Sequential variants of an antibody Fv against a Deinococcus helix-hairpin-helix protein

The target was a helix-hairpin-helix domain-containing protein from Deinococcus, possibly one domain of it. Every structure and effect reported here was computed by a structure prediction model, and no binding was measured.

Target sequence: MPGRTMTRPGMPMMKLAVNIAPETQIAAVPGVGPKLAAAVVHARPFRNSADLIRRVKGIGPKNYVKLGLDRVFTS

Starting binder, an antibody Fv: VH: QVQLVQSGAEVKKPGASVKVSCKASGYGFLDYWLHWVRQAPGQGLEWMGETGFKKGFTTYNEKFKGKATMTRDTSTSTAYMELSSLRSEDTAVYYCTILFLGPFYDDYWGQGTLVTVSS VL: DIVMTQTPLSLSVTPGQPASISCRSSQSLLDSDGDNSLEWYLQKPGQSPKLLIYKAFSRLSGVPDRFSGSGSGTDFTLKISRVEAEDVGVYYCFQALELPLTFGQGTKLEIK

Here is the predicted structure of the unmutated complex.
Amino acid sequence: MPGRTMTRPGMPMMKLAVNIAPETQIAAVPGVGPKLAAAVVHARPFRNSADLIRRVKGIGPKNYVKLGLDRVFTS
Amino acid sequence: QVQLVQSGAEVKKPGASVKVSCKASGYGFLDYWLHWVRQAPGQGLEWMGETGFKKGFTTYNEKFKGKATMTRDTSTSTAYMELSSLRSEDTAVYYCTILFLGPFYDDYWGQGTLVTVSS
Amino acid sequence: DIVMTQTPLSLSVTPGQPASISCRSSQSLLDSDGDNSLEWYLQKPGQSPKLLIYKAFSRLSGVPDRFSGSGSGTDFTLKISRVEAEDVGVYYCFQALELPLTFGQGTKLEIK
């Protein structure tokens, strides 16, 4: 169930299982929003972050880290 | 769980074509990317490319562009790889596989299809 | 392309003894999450390959704990603490970081 993967301000970071997390949870990640979340769901499942970066338009190596997705997403 | 069942062994002459099928069954298989891996006799494994079942997007190992054509038919839950202009060097076992996606998943492999190219 | 180099290519082990297989990559396998995109597969005689280890050291569910992986970046090792007859086959390391995805040459493990 995806609820345990949601990140909240002021709490320990819990990573989202990007291959199964609901689109709404992905969209709630700061800086992601509805358009990028839809793109993520469209291109999944991913083997790792390199696969995600390669397939998701709007997410590249620089903004993946800048948006903190390395601390938020897991496969 | 997912099962991948491949078509049977083929014997072909140089210059011919062969089309290997990989029928997927099981929950959620349309959401996966299907990969093709070859293994020449007595040799190691070599990744050939991948196809998204639902989306139909395909990415080839550059080495196999022009040799391999990867397609799928979602209505029959079947992926295909066609090898053209066969040469003796194309003799190998060809596997379809769903590679590992993370701790909530397993890897799945077809049983392999032997393609023999001889004159 | 990332080249994966395994050593040794062949290994003969007395039952109950340990085995160790090295895999070196031509470039770092660390992804943007800081995980090593390195997997170990076993292909038993007459069978398809099967995953044993992912992210360099994590065992897939059902894999015996006598299998362990270690290493980071470019240098990785698979160890079997006590080899059993069912461990016979060819072991492959595999990088999942960059296309084309690539395997090592394989290490054939035999019982002597």

Binder residues carry the prefix H: or L: for the heavy or light chain and are numbered sequentially along each chain; residues without a prefix belong to the target.

The first variant carried the mutation L:S32P in CDR-L1. It was predicted to bind the target more avidly than the starting design, and became the working design. L:Ser32 had made a backbone hydrogen bond to Ser49 and lain against Tyr64. L:Pro32 covered more of the target, resting on Ser49, Ala50, Ile53 and Tyr64, while the neighbouring L:Asp33 took up a backbone hydrogen bond to Ser49. The gain probably reflected the nonpolar proline ring suiting a surface that includes Ala50 and Ile53.

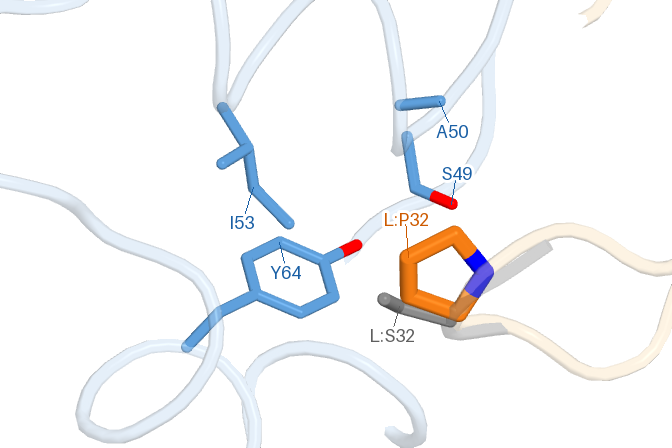
Close-up of L:S32P with target residues Ser49, Ala50, Ile53 and Tyr64; the old side chain is gray, the new one orange and the target's residues blue. The close-ups each come from a single predicted structure, whose polar contacts are dashed; the text follows the consensus of the predictions, so the two can differ.

The next variant carried H:F104I in CDR-H3. Had this mutation gone ahead, the working design would have been matched, by prediction, as a binder of the target; it was not carried forward. H:Phe104 had rested on Ile20, and H:Ile104 did the same. One nonpolar side chain replaced another against a nonpolar residue, which may be why little changed.

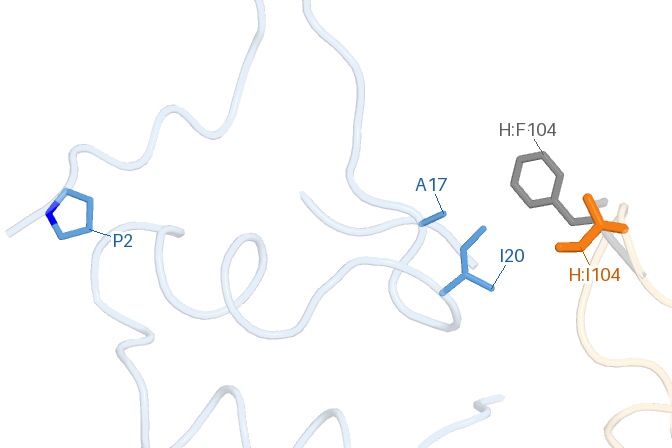
Close-up of H:F104I with target residues Pro2, Ala17 and Ile20.

A further variant carried H:E50Y in CDR-H2. According to the prediction, this mutation made the binder far worse at holding the target, and the working design stood. H:Glu50 had formed salt bridges with Arg47 and Arg55. With H:Tyr50 the model could not place the binder reliably, so no new contacts can be described. Tyrosine carries no negative charge to pair with the two arginines, and this loss was the likely cause.

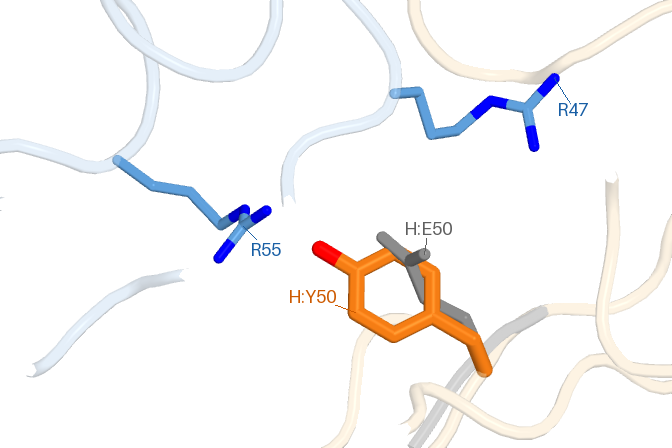
Close-up of H:E50Y with target residues Arg47 and Arg55.

Two mutations were then combined, H:D31N in CDR-H1 and L:A96D in CDR-L3. Predicted binding to the target rose, and both were kept in the working design. H:Asn31, like H:Asp31 before it, only grazed Arg44 and Pro45. L:Ala96 had made a backbone hydrogen bond to Asn48; L:Asp96 kept it and added a second hydrogen bond to Asn48, while L:Ser37 lost its own. The polar side chain facing a polar residue may have helped, but the two mutations were not separated.

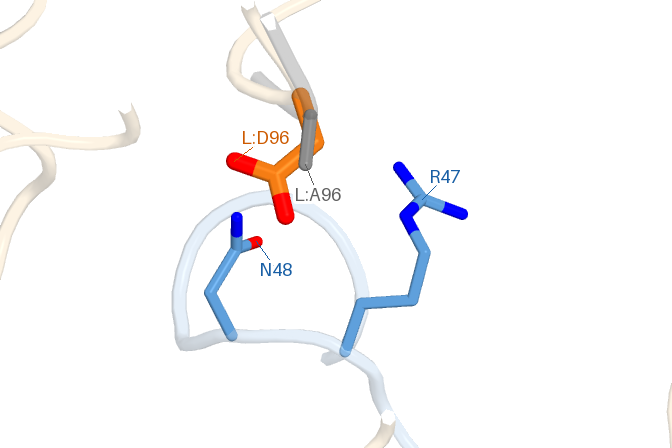
Close-up of L:A96D with target residues Arg47 and Asn48.

Four mutations came next: H:L99R, H:L101Y and H:F104A in CDR-H3, and L:D33E in CDR-L1. The binder carrying them was expected to bind the target far less avidly than the working design, which was retained. H:Leu99 had rested on Arg47, and H:Leu101 on Pro45 and Arg47 with a backbone hydrogen bond to Asn19. H:Phe104 had no lasting contact, and L:Asp33 was bonded to Ser49 and Tyr64. The new complex could not be modelled with confidence. H:L99R placed a positive charge where Arg47 had been the neighbour, a plausible source of repulsion, though no single mutation can be blamed.

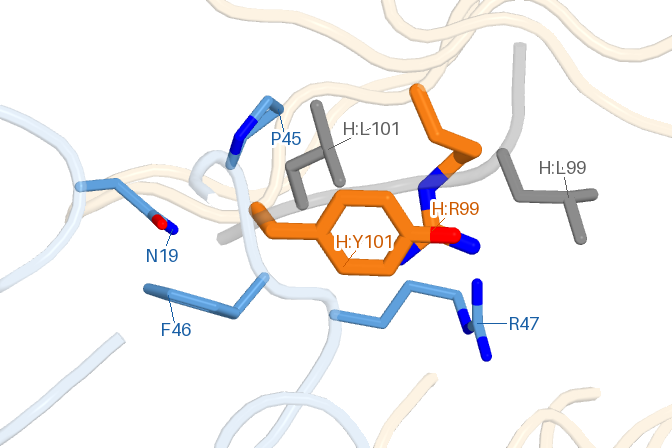
Close-up of H:L101Y and H:L99R with target residues Asn19, Pro45, Phe46 and Arg47.

Another variant combined H:L101E and H:F104Y in CDR-H3 with L:D33S in CDR-L1 and L:L99A in CDR-L3. Had these gone ahead, the working design would have been by far the better predicted binder, so it was kept. H:Glu101 held its backbone hydrogen bond to Asn19 and its contact with Pro45 but left Arg47. L:Ser33 kept the hydrogen bonds to Ser49 and Tyr64, and L:Ala99 merely grazed Arg54, which L:Leu99 had covered. H:Tyr104 settled on Ala17 and Ile20, and L:Glu39 gained a salt bridge with Arg47. These gains evidently did not compensate; the loss of two leucine side chains may have mattered most.

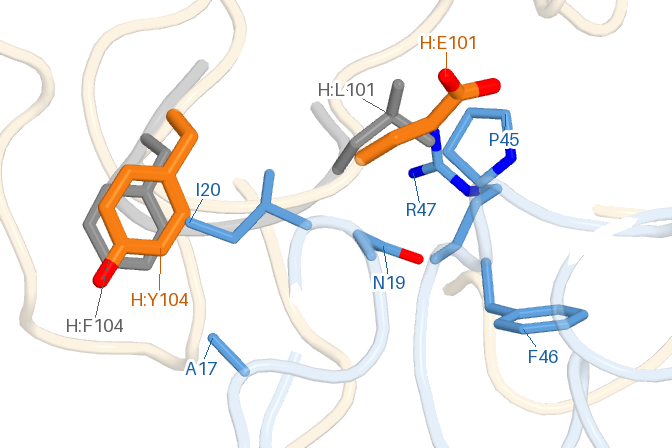
Close-up of H:L101E and H:F104Y with target residues Ala17, Asn19, Ile20, Pro45, Phe46 and Arg47.

The following variant carried H:L30N in CDR-H1 with H:L101F, H:G102F and H:D106V in CDR-H3. According to the prediction, the four mutations made the binder worse at holding the target, and they were set aside. H:Phe101 stayed on Arg47 but gave up Pro45 and the backbone hydrogen bond to Asn19. H:Phe102 reached Ser75, where H:Gly102 had touched nothing steadily; positions 30 and 106 had no lasting contact before or after. The larger ring at position 101 may have fitted less well than leucine, but the mutations were not tested apart.

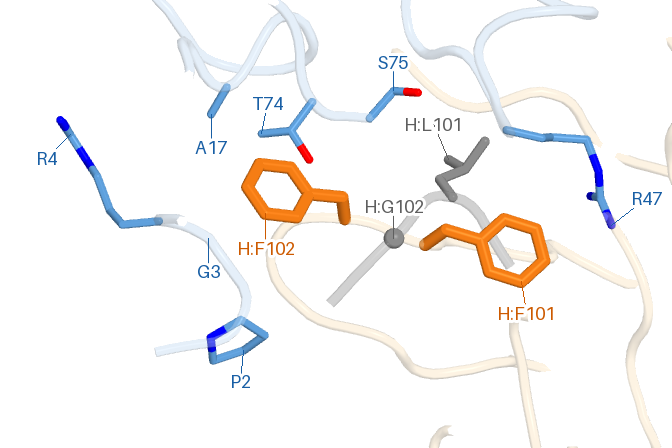
Close-up of H:L101F and H:G102F with target residues Pro2, Gly3, Arg4, Ala17, Arg47, Thr74 and Ser75.

H:L101F was then tried in other company, with L:P32A and L:S37V in CDR-L1 and L:D96F in CDR-L3. Predicted binding dropped sharply, and the working design was unchanged. H:Phe101 now only brushed Ser75. L:Ala32 kept Tyr64 but lost Ser49, Ala50 and Ile53, and L:Val37, like L:Ser37, was only marginally near Asn48. L:Phe96 lay on Arg47 and retained the backbone hydrogen bond to Asn48, without the additional one made by L:Asp96. Alanine is smaller than proline, so lost coverage at L:32 probably contributed, alongside the other changes.

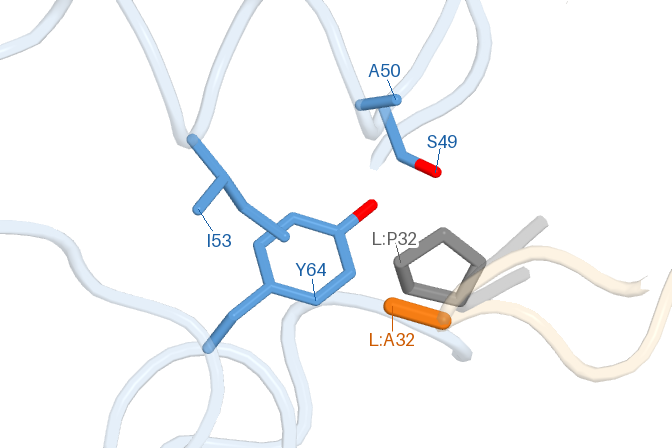
Close-up of L:P32A with target residues Ser49, Ala50, Ile53 and Tyr64.

A single mutation followed, H:G102P in CDR-H3. The resulting binder was predicted to hold the target less avidly than the working design, and was not adopted. H:Gly102 had made no steady contact, whereas H:Pro102 formed a backbone hydrogen bond to Asn19 and lay on Arg47 and Ser75. H:Pro103 also reached Ile20, but H:Leu101 came away from Arg47. The contacts, mostly gains, do not explain the decline.

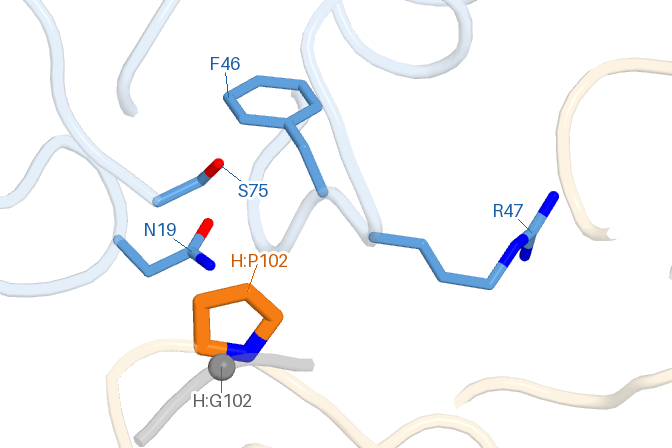
Close-up of H:G102P with target residues Asn19, Phe46, Arg47 and Ser75.

The next variant combined H:Y32F and H:W33R in CDR-H1, H:G52H in CDR-H2 and L:L101F in CDR-L3. Had these gone ahead, the working design would have been outperformed, by prediction, as a binder of the target; all four were carried forward. The modelled pose shifted. H:Trp33 had rested on Arg55; H:Arg33 hydrogen-bonded to the backbone of Ala43 and Pro45, despite lying close to the like charge of Arg55. H:His52 bonded to the backbone of Arg44, where H:Gly52 had made no steady contact. H:Phe32 had less contact with Pro45 than H:Tyr32, and L:Phe101 stayed on Arg47 as L:Leu101 had. H:Lys55 gained bonds to the backbone of Val41 and His42, and H:Phe57 covered His42. The new polar side chains probably helped by reaching the target's backbone, but the share of each mutation is unknown.

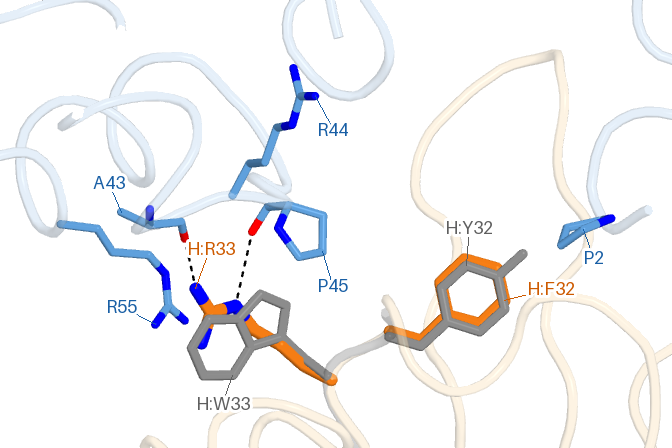
Close-up of H:W33R and H:Y32F, the old binder laid onto the new pose, with target residues Pro2, Ala43, Arg44, Pro45 and Arg55.

H:R33K in CDR-H1 was next combined with H:G102L in CDR-H3, L:D31N in CDR-L1 and L:L97Y in CDR-L3. According to the prediction, these mutations made the binder far worse at holding the target, and none was kept. The pose shifted again. H:Lys33 kept the positive charge near Arg55 but lost the bonds to Ala43 and Pro45, and H:Glu50 lost its salt bridge with Arg55. H:Leu102 gained Asn19 and Ser75; L:Asn31 exchanged a hydrogen bond to Ser49 for one to the backbone of Ala50; L:Tyr97 covered Ala50 but lost its backbone bond to Arg54. An unpaired like charge beside Arg55 was probably unfavourable, though four changes were made together.

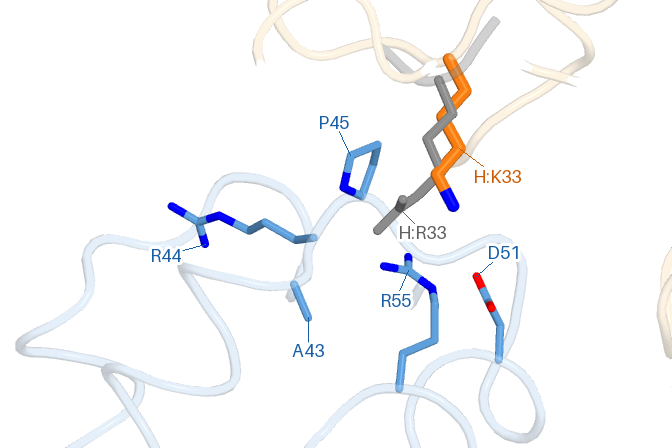
Close-up of H:R33K with target residues Ala43, Arg44, Pro45, Asp51 and Arg55.

H:G102P was then repeated alone in the new working design. Predicted binding stayed level, and the mutation was not adopted. H:Pro102 came only marginally near Asn19 and Ser75, where H:Gly102 had no steady contact. H:Pro103 gained Ile20 and L:Lys55 a hydrogen bond to the backbone of Ser75, while L:Asp96 moved off Arg47. These small exchanges may have cancelled out; the same mutation had been unfavourable in the earlier background.

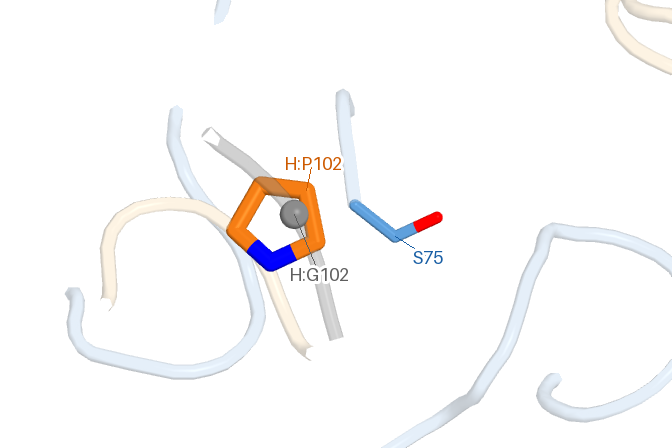
Close-up of H:G102P in the later working design with target residue Ser75.

Another variant carried H:Y27V and H:N31L in CDR-H1, H:H52V in CDR-H2 and L:F94Y in CDR-L3. It was expected to bind the target far less avidly than the working design, which stood. H:Leu31 gained contact with Arg44 and Pro45, but H:Val52 lost the hydrogen bond to the backbone of Arg44 that H:His52 had made. In a shifted pose, H:Arg33 paired with Asp51 and gave up Ala43, and H:Glu50 lost Arg55. Position H:27 had no steady contact, and L:94 only skimmed Arg47, before and after. Valine cannot replace histidine's polar contact, which may be part of the reason.

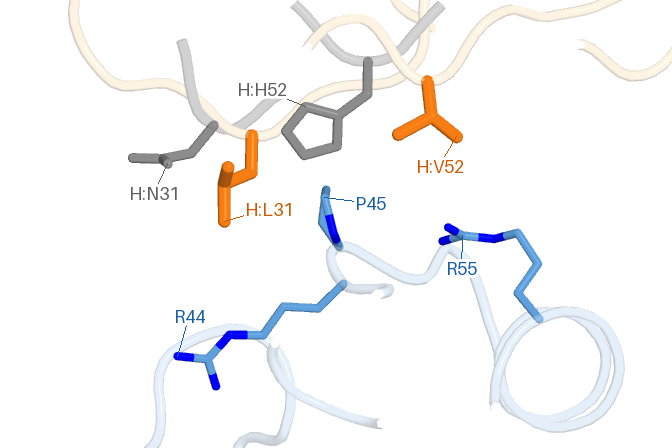
Close-up of H:H52V and H:N31L with target residues Arg44, Pro45 and Arg55.

H:Y27W in CDR-H1 and H:F104Y in CDR-H3 were tested together. Had they gone ahead, the working design would have been matched, by prediction, as a binder of the target; it was left as it was. Neither position had a steady contact with the target before or after, and the only loss was the hydrogen bond from H:Lys55 to the backbone of Val41. Exchanging aromatic residues away from the contacts plausibly cost little.

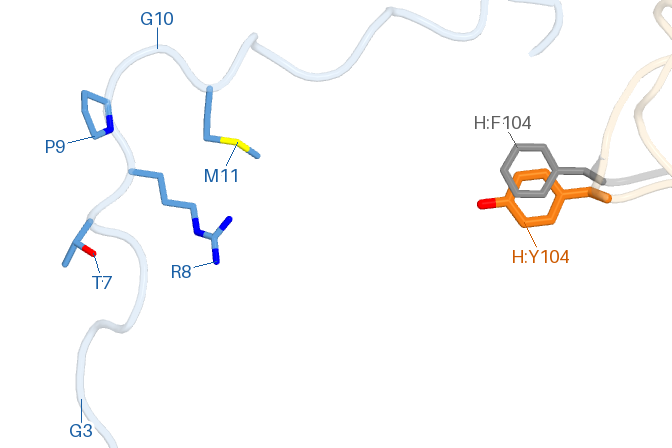
Close-up of H:F104Y with target residues Gly3, Thr7, Arg8, Pro9, Gly10 and Met11.

The next four mutations were H:Y27D in CDR-H1, H:D106L in CDR-H3, L:D33E in CDR-L1 and L:E98D in CDR-L3. According to the prediction, they made the binder far worse at holding the target, and they were rejected. L:Glu33 kept the backbone hydrogen bond to Ser49 but exchanged Tyr64 for Asp70. L:Asp98 gained a salt bridge with Arg54, while L:Glu39 lost its own with Arg47 and L:Asp96 its hydrogen bond to Asn48. H:27 and H:106 remained without steady contact. Bringing an acidic side chain against Asp70 was probably unfavourable, though not shown to be decisive.

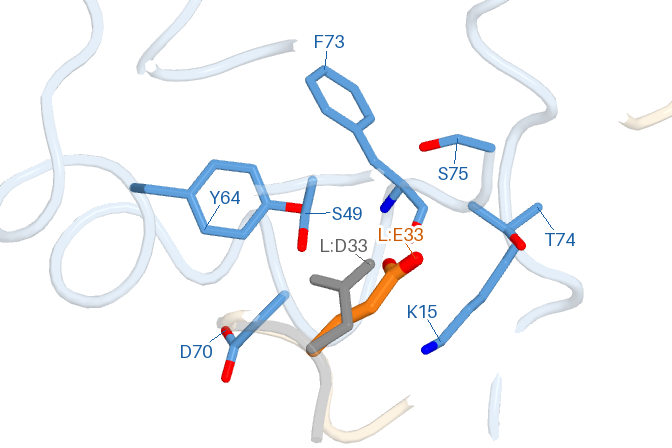
Close-up of L:D33E with target residues Lys15, Ser49, Tyr64, Asp70, Phe73, Thr74 and Ser75.

The last variant paired H:F57L in CDR-H2 with L:D33P in CDR-L1. Its predicted binding to the target dropped, and the working design was retained. H:Phe57 had covered His42, whereas H:Leu57 made no steady contact. L:Pro33 lay on Ser49, Tyr64 and Asp70 but lost both hydrogen bonds of L:Asp33, and L:Pro32 moved off Ser49 and Ala50. Proline has no polar side chain with which to replace aspartate's, a likely part of the cost.

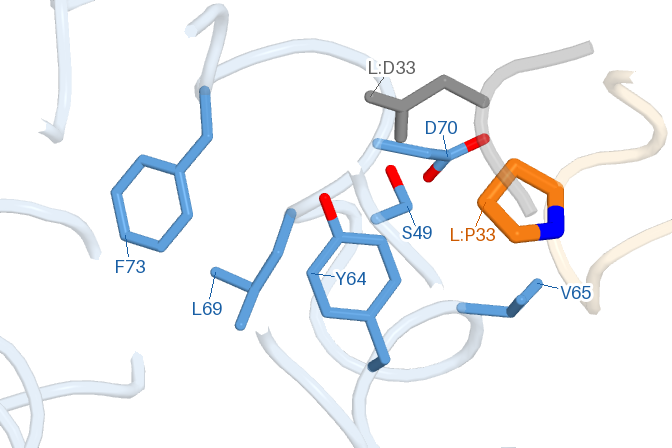
Close-up of L:D33P with target residues Ser49, Tyr64, Val65, Leu69, Asp70 and Phe73.

The best design overall was therefore the one that had gained H:Y32F, H:W33R, H:G52H and L:L101F, on top of L:S32P, H:D31N and L:A96D. It was predicted to bind far better than the starting design.

Final binder: VH: QVQLVQSGAEVKKPGASVKVSCKASGYGFLNFRLHWVRQAPGQGLEWMGETHFKKGFTTYNEKFKGKATMTRDTSTSTAYMELSSLRSEDTAVYYCTILFLGPFYDDYWGQGTLVTVSS VL: DIVMTQTPLSLSVTPGQPASISCRSSQSLLDPDGDNSLEWYLQKPGQSPKLLIYKAFSRLSGVPDRFSGSGSGTDFTLKISRVEAEDVGVYYCFQDLELPFTFGQGTKLEIK

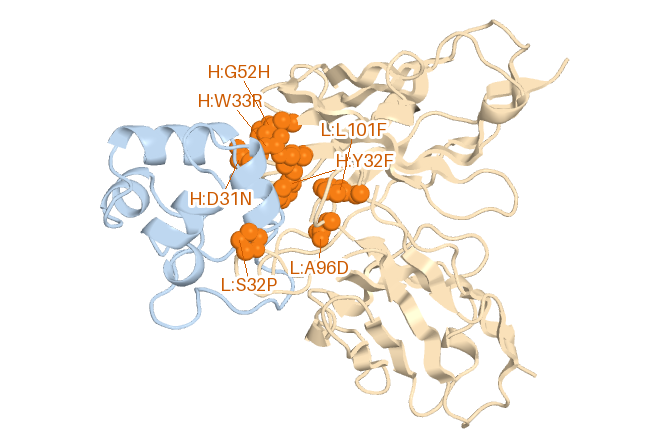
The whole final complex, with the target pale blue, the binder pale orange and the side chains that differ from the start shown as orange spheres.

The predictions favoured a binder that met this target's arginines with acidic side chains. H:Glu50, paired with Arg55, had the clearest support, since its loss alone was highly damaging; L:Glu39 and L:Asp96 played a similar part at Arg47. At L:32 a compact nonpolar proline was favoured over serine, and alanine appeared only in a much weaker combination. L:Asp33 was best left alone: glutamate, serine and proline all accompanied losses, though never in isolation. At H:33 and H:52, arginine and histidine that reached the target's backbone arrived with an improvement, whereas lysine and valine appeared in poor combinations. Leucine at H:101, over Pro45 and Arg47, was never replaced without a loss, but always alongside other changes; leucine at L:99 and phenylalanine at H:57 had similar, thinner support. H:104 tolerated isoleucine alone, and tyrosine when paired with H:Y27W, while proline at H:102 depended on the background. The main things to avoid were removing the acid at H:50, adding positive charge near the arginines without compensating bonds, and bringing further acid towards Asp70.